# Side-chain swaps in a minibinder against an AraC-type domain

The target was a bacterial AraC-type arabinose-binding/dimerisation domain-containing protein, possibly a single domain of it, with this sequence: MVTTYIDTTQCPRRELPGRQGEVAEIVDKNLCGAENVVGMLRWLGEGERFETESLGDRHQLIYFMEGDGVLTLENKKYPVSKGSGIYLGPSETAGIAQAGIAPVMLFHLIVRKEGKNAL

The starting design was a minibinder of 66 residues: GRLLYMKDGKLVDVDDKEVKLSDIADAFDPNSVIKINFASGDIISLYVEKDEDGEKVFVMEVKEKQ

Structure prediction before any mutation:
Amino acid sequence: MVTTYIDTTQCPRRELPGRQGEVAEIVDKNLCGAENVVGMLRWLGEGERFETESLGDRHQLIYFMEGDGVLTLENKKYPVSKGSGIYLGPSETAGIAQAGIAPVMLFHLIVRKEGKNAL
Amino acid sequence: GRLLYMKDGKLVDVDDKEVKLSDIADAFDPNSVIKINFASGDIISLYVEKDEDGEKVFVMEVKEKQ
């Protein structure tokens, strides 16, 4: 059993254009040996939002860690906050917008499954 | 998409069952654990375990600072 420790305060943050908040990559194949996996933190302040990419070979998991937001999923809106999560399968998308007072922080995991790699 | 929520440190779906994402589990090394430390003191652990039928199960476990 090998444990990889990631200190998120040491991961570089960068601002995304278009009021999409900030992102930091915290998990990739070079850190944990897992192929086809990317994990990132996202921060959304007032007026910021982003939409997930529609990718046919991706599974996505999003977990809300801080703040308050609104999730748009299949044309419906859901309030989300700490403890909320969402799973998106291939070609599925969601929109996430900060709402209320507290900025959103969330963990976003993206996993690519090759068609033949399902065991 | 499915809505999930955190119960007893693990993600579950709307019918209060732990999410078992076998397609995701195959992407992870079964001999590895990833522990992610946050400024708040919270820790997210990502790992794979086997259920009672021997199937690989992806686990996202959250431990909040007391």
């Amino acid at each position: 059993m090998v444990t990889t420790y990631i200190d998120t305060t040491q991961c570089p943050r960068r601002e995304l254009p278009g009021r999409q908040g900030e992102v930091a990559e915290i998990v990739d194949k070079n850190l944990c040996g897992a192929e086809n996996v990317v994990g990132m933190l996202r921060w959304l302040g007032e007026g910021e939002r982003f939409e997930t990419e529609s990718l046919g070979d991706r599974h996505q998991l999003i977990y809300f860690m801080e703040g308050d937001g609104v999730l748009t999923l299949e044309n419906k809106k859901y309030p989300v906050s700490k403890g909320s999560g969402i799973y998106l399968g291939p070609s599925e998308t969601a929109g996430i917008a900060q709402a209320g007072i507290a900025p959103v922080m969330l963990f976003h995991l993206i996993v690519r499954k090759e068609g033949k790699n399902a065991l | 998409g499915r809505l999930l929520y955190m119960k007893d440190g693990k993600l579950v779906d709307v019918d209060d069952k732990e999410v078992k994402l076998s397609d995701i589990a195959d992407a992870f090394d079964p001999n590895s654990v990833i522990k992610i430390n946050f400024a708040s003191g919270d820790i997210i652990s990502l790992y794979v375990e086997k259920d009672e039928d021997g199937e690989k199960v992806f686990v996202m476990e959250v431990k909040e600072k007391q």

All structures here were predicted, and the verdicts on binding were computed from them rather than measured.

## The site

The site consisted mostly of β-strands. Binder strand 1 formed backbone hydrogen bonds with target G83, G85 and Y87, while binder strand 3 paired with target V2, T4, I6 and T8. Nonpolar binder side chains covered a largely hydrophobic target surface that included I26, L41, L61, Y63, M65 and F107. Binder D23 and E64 added salt bridges to target K113 and K82, respectively.

Each step applied one or more swaps to the incumbent, the best design so far.

## Step 1: L4K

Against the target, the L4K form was predicted to perform worse than the incumbent, and it was discarded. Leucine, in strand 1, had rested against target G85, I86 and Y87. Lysine kept the backbone bond to G85 but packed only against Y87, and binder L11 lost touch with target L61 and Y63. A flexible, charged chain probably filled this spot less well.

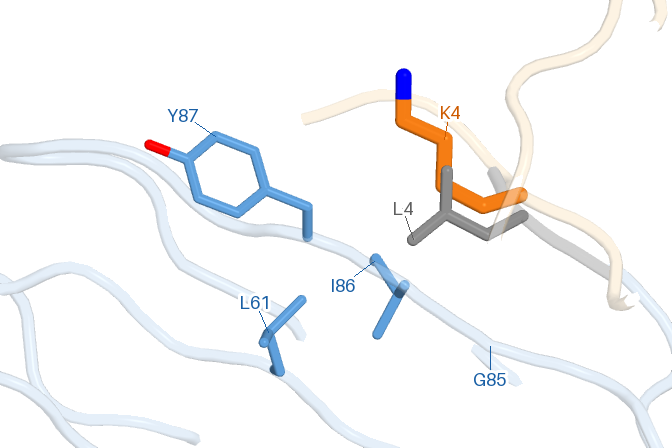
L4K beside target L61, G85, I86 and Y87, with the old side chain in gray, the new one in orange and target residues in blue. The close-ups each come from a single predicted structure, whose polar contacts are dashed; the discussion ignores those that don't recur across predictions.

## Step 2: L11M

When L11M was made, predicted binding stayed put, and leucine was retained. This strand 2 residue had touched target L61 and Y63, whereas methionine reached only L61. Another nonpolar chain of similar size apparently sufficed.

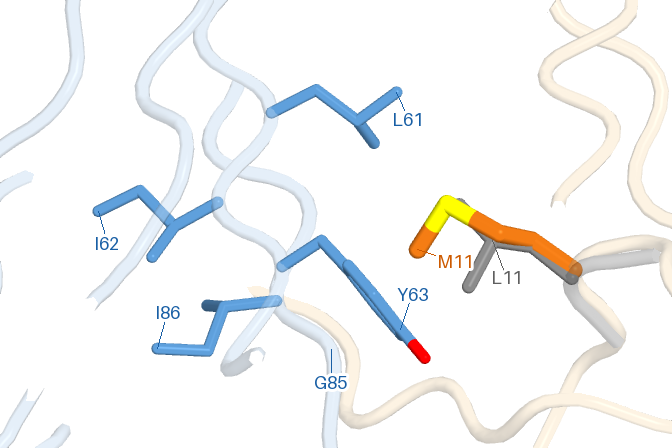
L11M with target L61, I62 and Y63.

## Step 3: L3A

Once L3A was made, the modelled interaction was preserved, and the incumbent stood. Leucine had extended from strand 1 to target L73 and Y78, while alanine merely grazed target G85. The lost contacts seem to have contributed little.

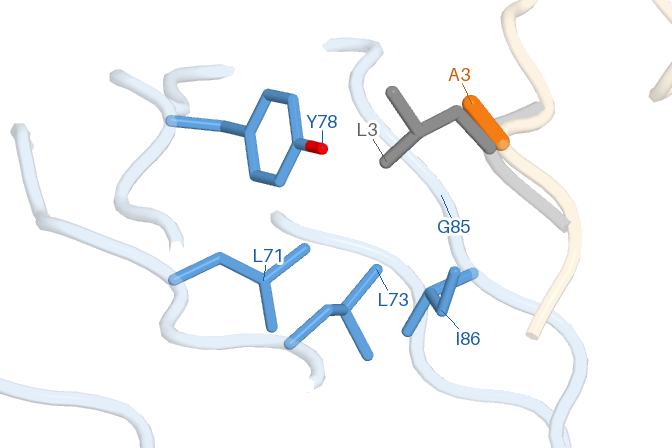
L3A with target L73, Y78 and G85.

## Step 4: S32E

Introduced into the incumbent, S32E produced a gain in predicted binding and was carried forward. Serine, in strand 3, had only brushed target M1 and V2. Glutamate lay against target T4 and C32 and hydrogen-bonded to T4 and the backbone of target G33. Its greater length probably brought a hydrogen-bond acceptor to partners beyond serine's reach.

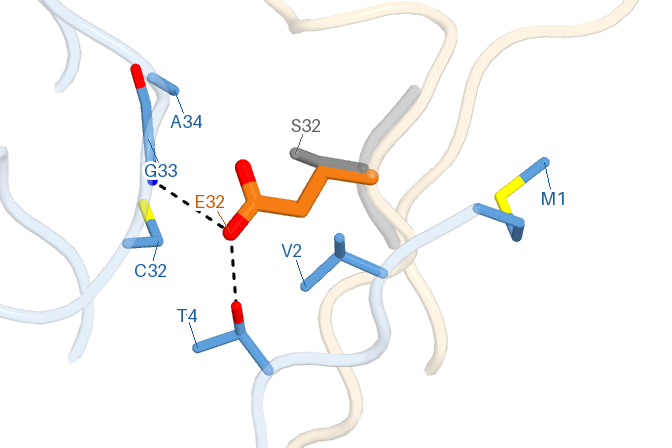
S32E with target M1, V2, T4, C32 and G33.

## Step 5: F38D

The F38D form fared worse than the incumbent in the prediction and was dropped. The phenylalanine ring, on strand 3, had nestled among target T8, I26, L41 and M65. Aspartate hydrogen-bonded to T8 but packed only against M65. The new bond probably could not repay the lost packing and the cost of placing a charge in nonpolar surroundings.

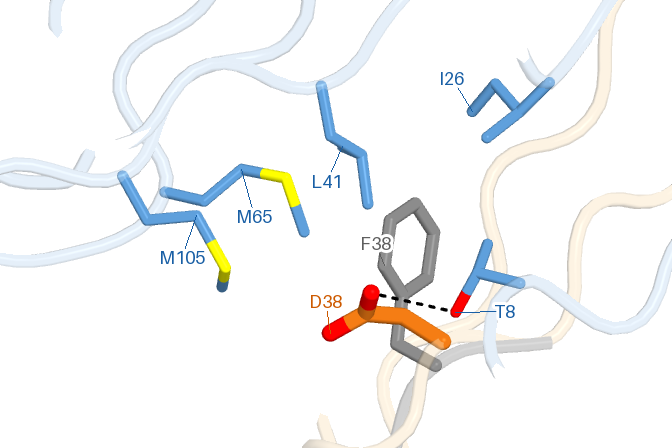
F38D with target T8, I26, L41 and M65.

## Step 6: I44V

With I44V in the binder, computed binding held steady, and isoleucine stayed. Shortening this strand 4 side chain by one carbon left only a faint contact with target M65, which suggests that a close fit there was dispensable.

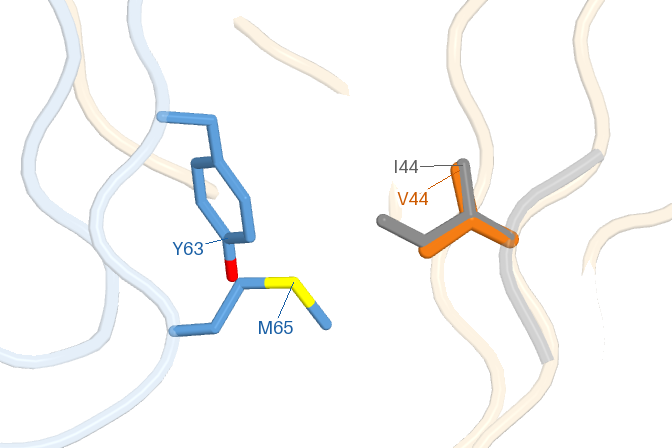
I44V with target Y63 and M65.

## Step 7: L4A

Once L4A was made, the predicted interaction was undermined, so leucine remained. Alanine kept the backbone bond and the packing at target G85 but no longer reached target I86, and binder I24 parted from target Y87. Together with L4K, this suggested that the position needed nonpolar bulk as well as strand pairing.

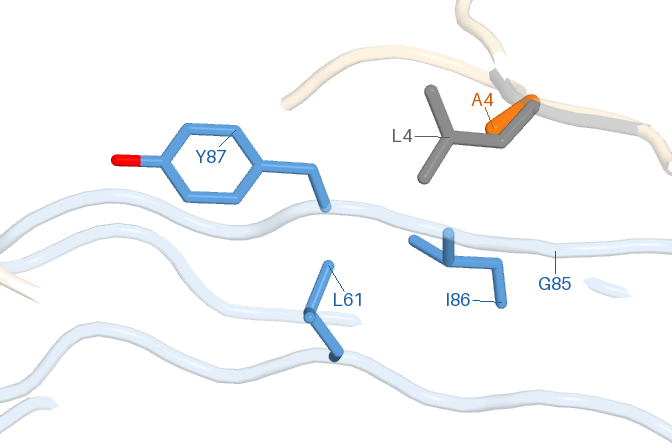
L4A with target G85, I86 and Y87.

## Step 8: R2L

Placed in the incumbent, R2L brought a gain in modelled binding and was adopted. In strand 1, arginine and leucine both lay against target Y87 and shared a backbone bond with it, while binder L4 lost its contact with target I86. These contacts do not explain the gain, although a compact, uncharged chain may have suited the tyrosine ring better.

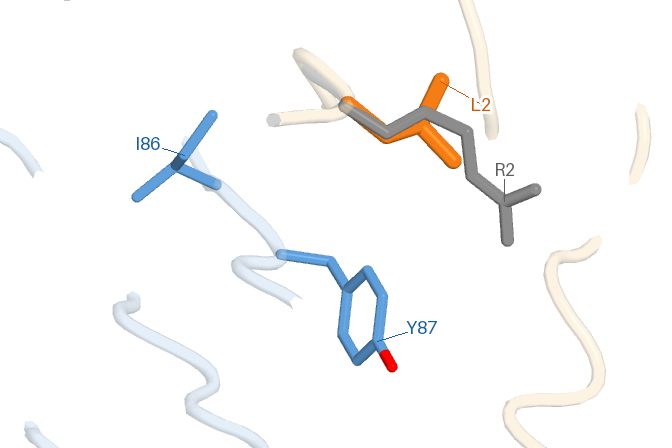
R2L with target I86 and Y87.

## Step 9: L21I, D42E and I44E

The form carrying L21I, D42E and I44E was predicted to perform far worse than the incumbent and was rejected. Loop residue 21 kept its contact with target Y87 but lost target L61. In strand 4, residue 42 went from grazing target M65 to a salt bridge with target K82, while residue 44 gave up target M65 and F107 and found no stable partner. Since valine had been tolerated at 44, a charge beside that hydrophobic patch is a plausible cause, though no swap was tested alone.

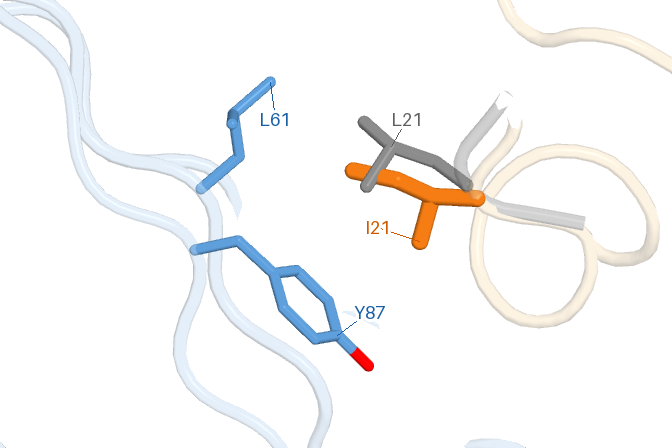
L21I with target L61 and Y87.

## Step 10: F38K

When F38K was made, predicted binding went down, and the incumbent was kept. Lysine ran alongside target M65 and M105 and formed a salt bridge with target E66, but abandoned the ring's contacts with target T8, I26 and L41. Charges of both signs had now done poorly here despite finding polar partners, pointing to a preference for hydrophobic filling.

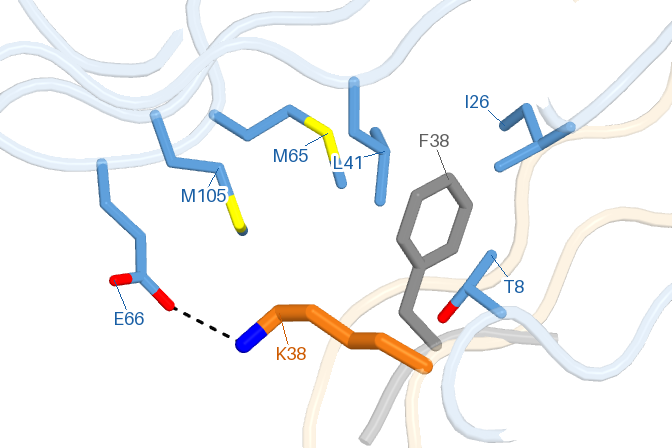
F38K with target T8, I26, L41, M65, E66 and M105.

## Step 11: L4F, E32I and I44V

Once L4F, E32I and I44V were made, the modelled interaction was weakened, and none was kept. At position 4, packing spread from target G85 to target L61, I86 and Y87, but binder L11 lost target L61 and Y63. Isoleucine at 32 forfeited the hydrogen bonds to target T4 and G33, and valine at 44 withdrew from target F107 and scarcely met M65. I44V alone had been neutral earlier, so suspicion falls on the other two swaps, without separating them.

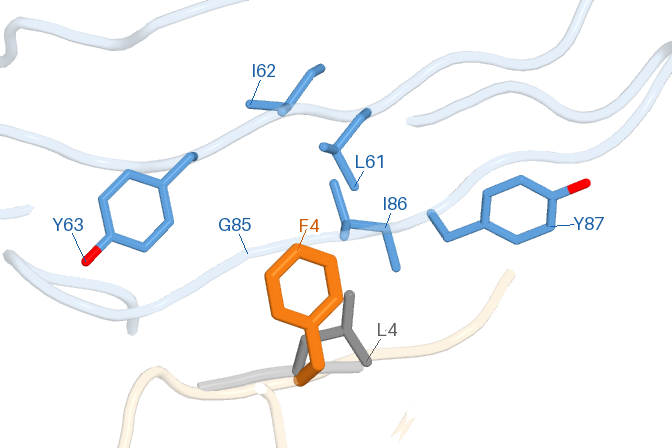
L4F with target L61, Y63, G85, I86 and Y87.

## Step 12: I34F

Introduced into the incumbent, I34F produced no net change in computed binding and was not adopted. This strand 3 residue traded target I6 and C32 for target T4, while binder I36 picked up the contact with I6. The rearranged packing may have roughly balanced out.

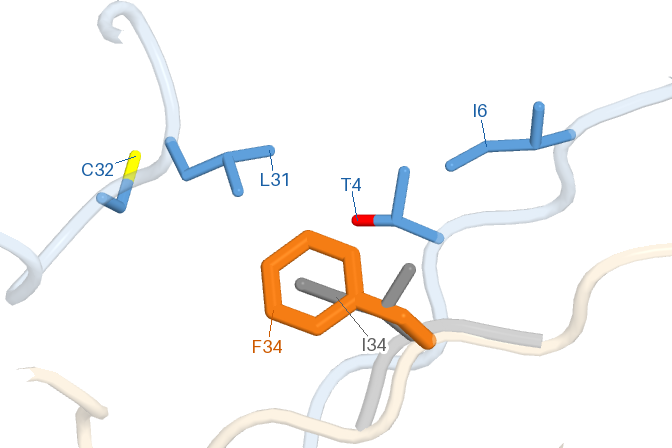
I34F with target T4, I6 and C32.

## Step 13: G1A, L2P and N31S

The form with G1A, L2P and N31S did worse than the incumbent in the prediction and was set aside. The three positions kept their backbone bonds to target E92, Y87 and V2, respectively, and alanine added a contact with target I86. Binder F28 exchanged target A34 and L109 for V111. The contacts offer no clear cause. Proline generally fits poorly in β-strands, but its effect was not isolated.

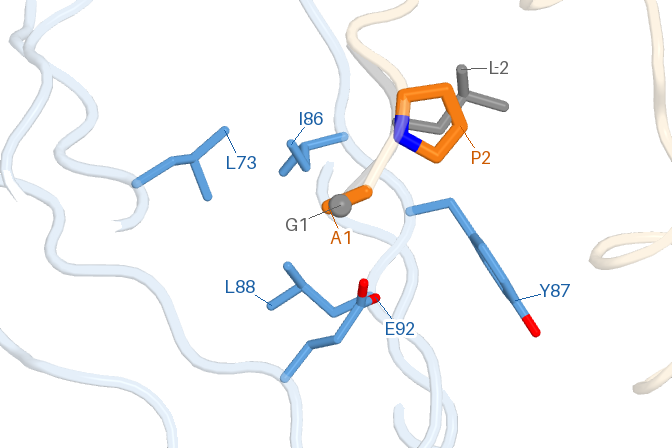
G1A and L2P with target I86, Y87 and E92.

## Step 14: A27S, E32V and I36V

With A27S, E32V and I36V in the binder, predicted binding fell, and the incumbent stood. Helix residue 27 touched the target only lightly in either form. Valine at 32 lost the hydrogen bonds to target T4 and G33, and valine at 36, also in strand 3, lost isoleucine's close fit against target I26, V27 and F107. Either loss could have contributed.

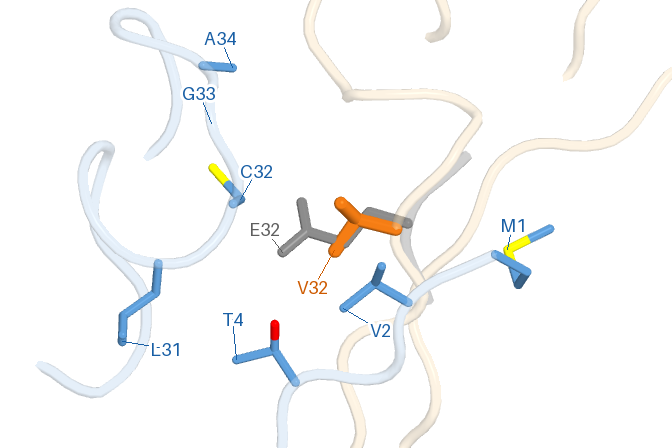
E32V with target T4, L31, C32 and G33.

## Step 15: L3I

After L3I, the modelled interaction remained much as in the incumbent, which kept its leucine. Isoleucine still met target L73 and Y78 but no longer target I86. As with alanine, position 3 appeared tolerant of a different nonpolar shape.

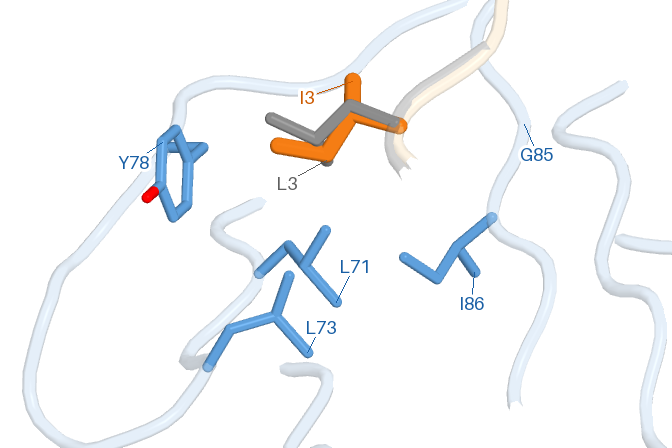
L3I with target L73, Y78 and I86.

## Step 16: Y5F, D16G and F38L

Introduced together, Y5F, D16G and F38L produced a gain in predicted binding, and all three were carried forward. Binder residue 5, in strand 1, only skimmed the target before and after, and loop residue 16 had no lasting contact in either form. Leucine at 38 held on to target T8, L41 and M65 but not I26, preserving the nonpolar character that aspartate and lysine had removed. Elsewhere some contacts were lost, while binder A27, I36 and F58 gained target V111, I6 and L61, respectively. No single swap can be given the credit.

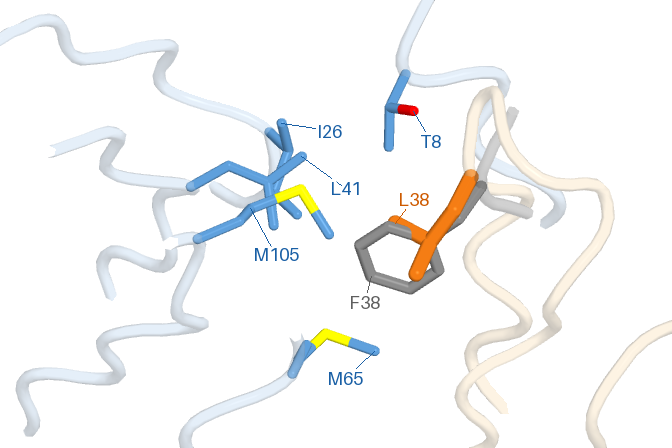
F38L with target T8, I26, L41 and M65.

## Step 17: L2M, I36K and L46F

Against the target, the form with L2M, I36K and L46F was predicted to perform far worse than the incumbent, and it was discarded. Methionine kept leucine's contacts with target Y87, and residue 46, in strand 4, added target L109 to its contact with F107. Lysine at 36, however, left the cluster of target I6, I26, V27 and F107 to hover near target V2, G33 and A34, and the whole binder shifted. The cost of burying a charge may have driven that movement, although the other swaps cannot be excluded.

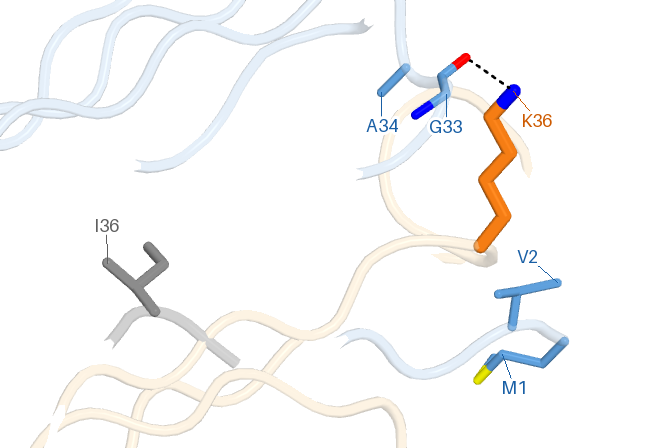
I36K with target M1, V2, G33 and A34, the old binder superimposed on the new pose.

## The resulting design

The overall best came from step 16, carried R2L, Y5F, D16G, S32E and F38L, and had this sequence: GLLLFMKDGKLVDVDGKEVKLSDIADAFDPNEVIKINLASGDIISLYVEKDEDGEKVFVMEVKEKQ

It was predicted to bind far better than the starting design, and its interface was modelled with confidence.

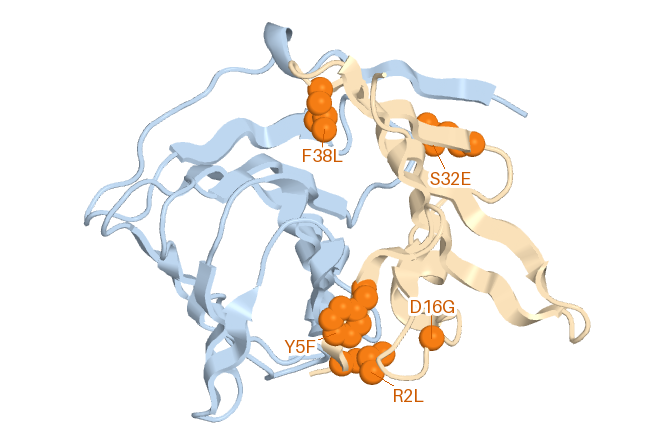
The whole final complex, with the target in pale blue, the binder in pale orange and the side chains that differ from the start as orange spheres.

## What this target wants from a binder

The predictions favor a binder that pairs strands 1 and 3 with the target backbone and covers the hydrophobic surface with nonpolar side chains. In strand 1, they prefer leucine to arginine at position 2, and leucine to alanine or lysine at 4. In strand 3, they favor glutamate at 32, within reach of target T4 and G33, and a sizeable hydrophobic residue such as leucine or phenylalanine at 38. Isoleucine at 36 and a nonpolar residue at 44 also appear favored, though the losses there came only from combined swaps. Positions 3, 11 and 34 tolerated the nonpolar alternatives tried.

The predictions argue against charge at binder positions 4 and 38, and probably at 36 and 44. More tentatively, they disfavor proline at 2 and valine or isoleucine at 32. New polar contacts helped the modelled binding where a position had been little used, but did not rescue designs that gave up hydrophobic packing.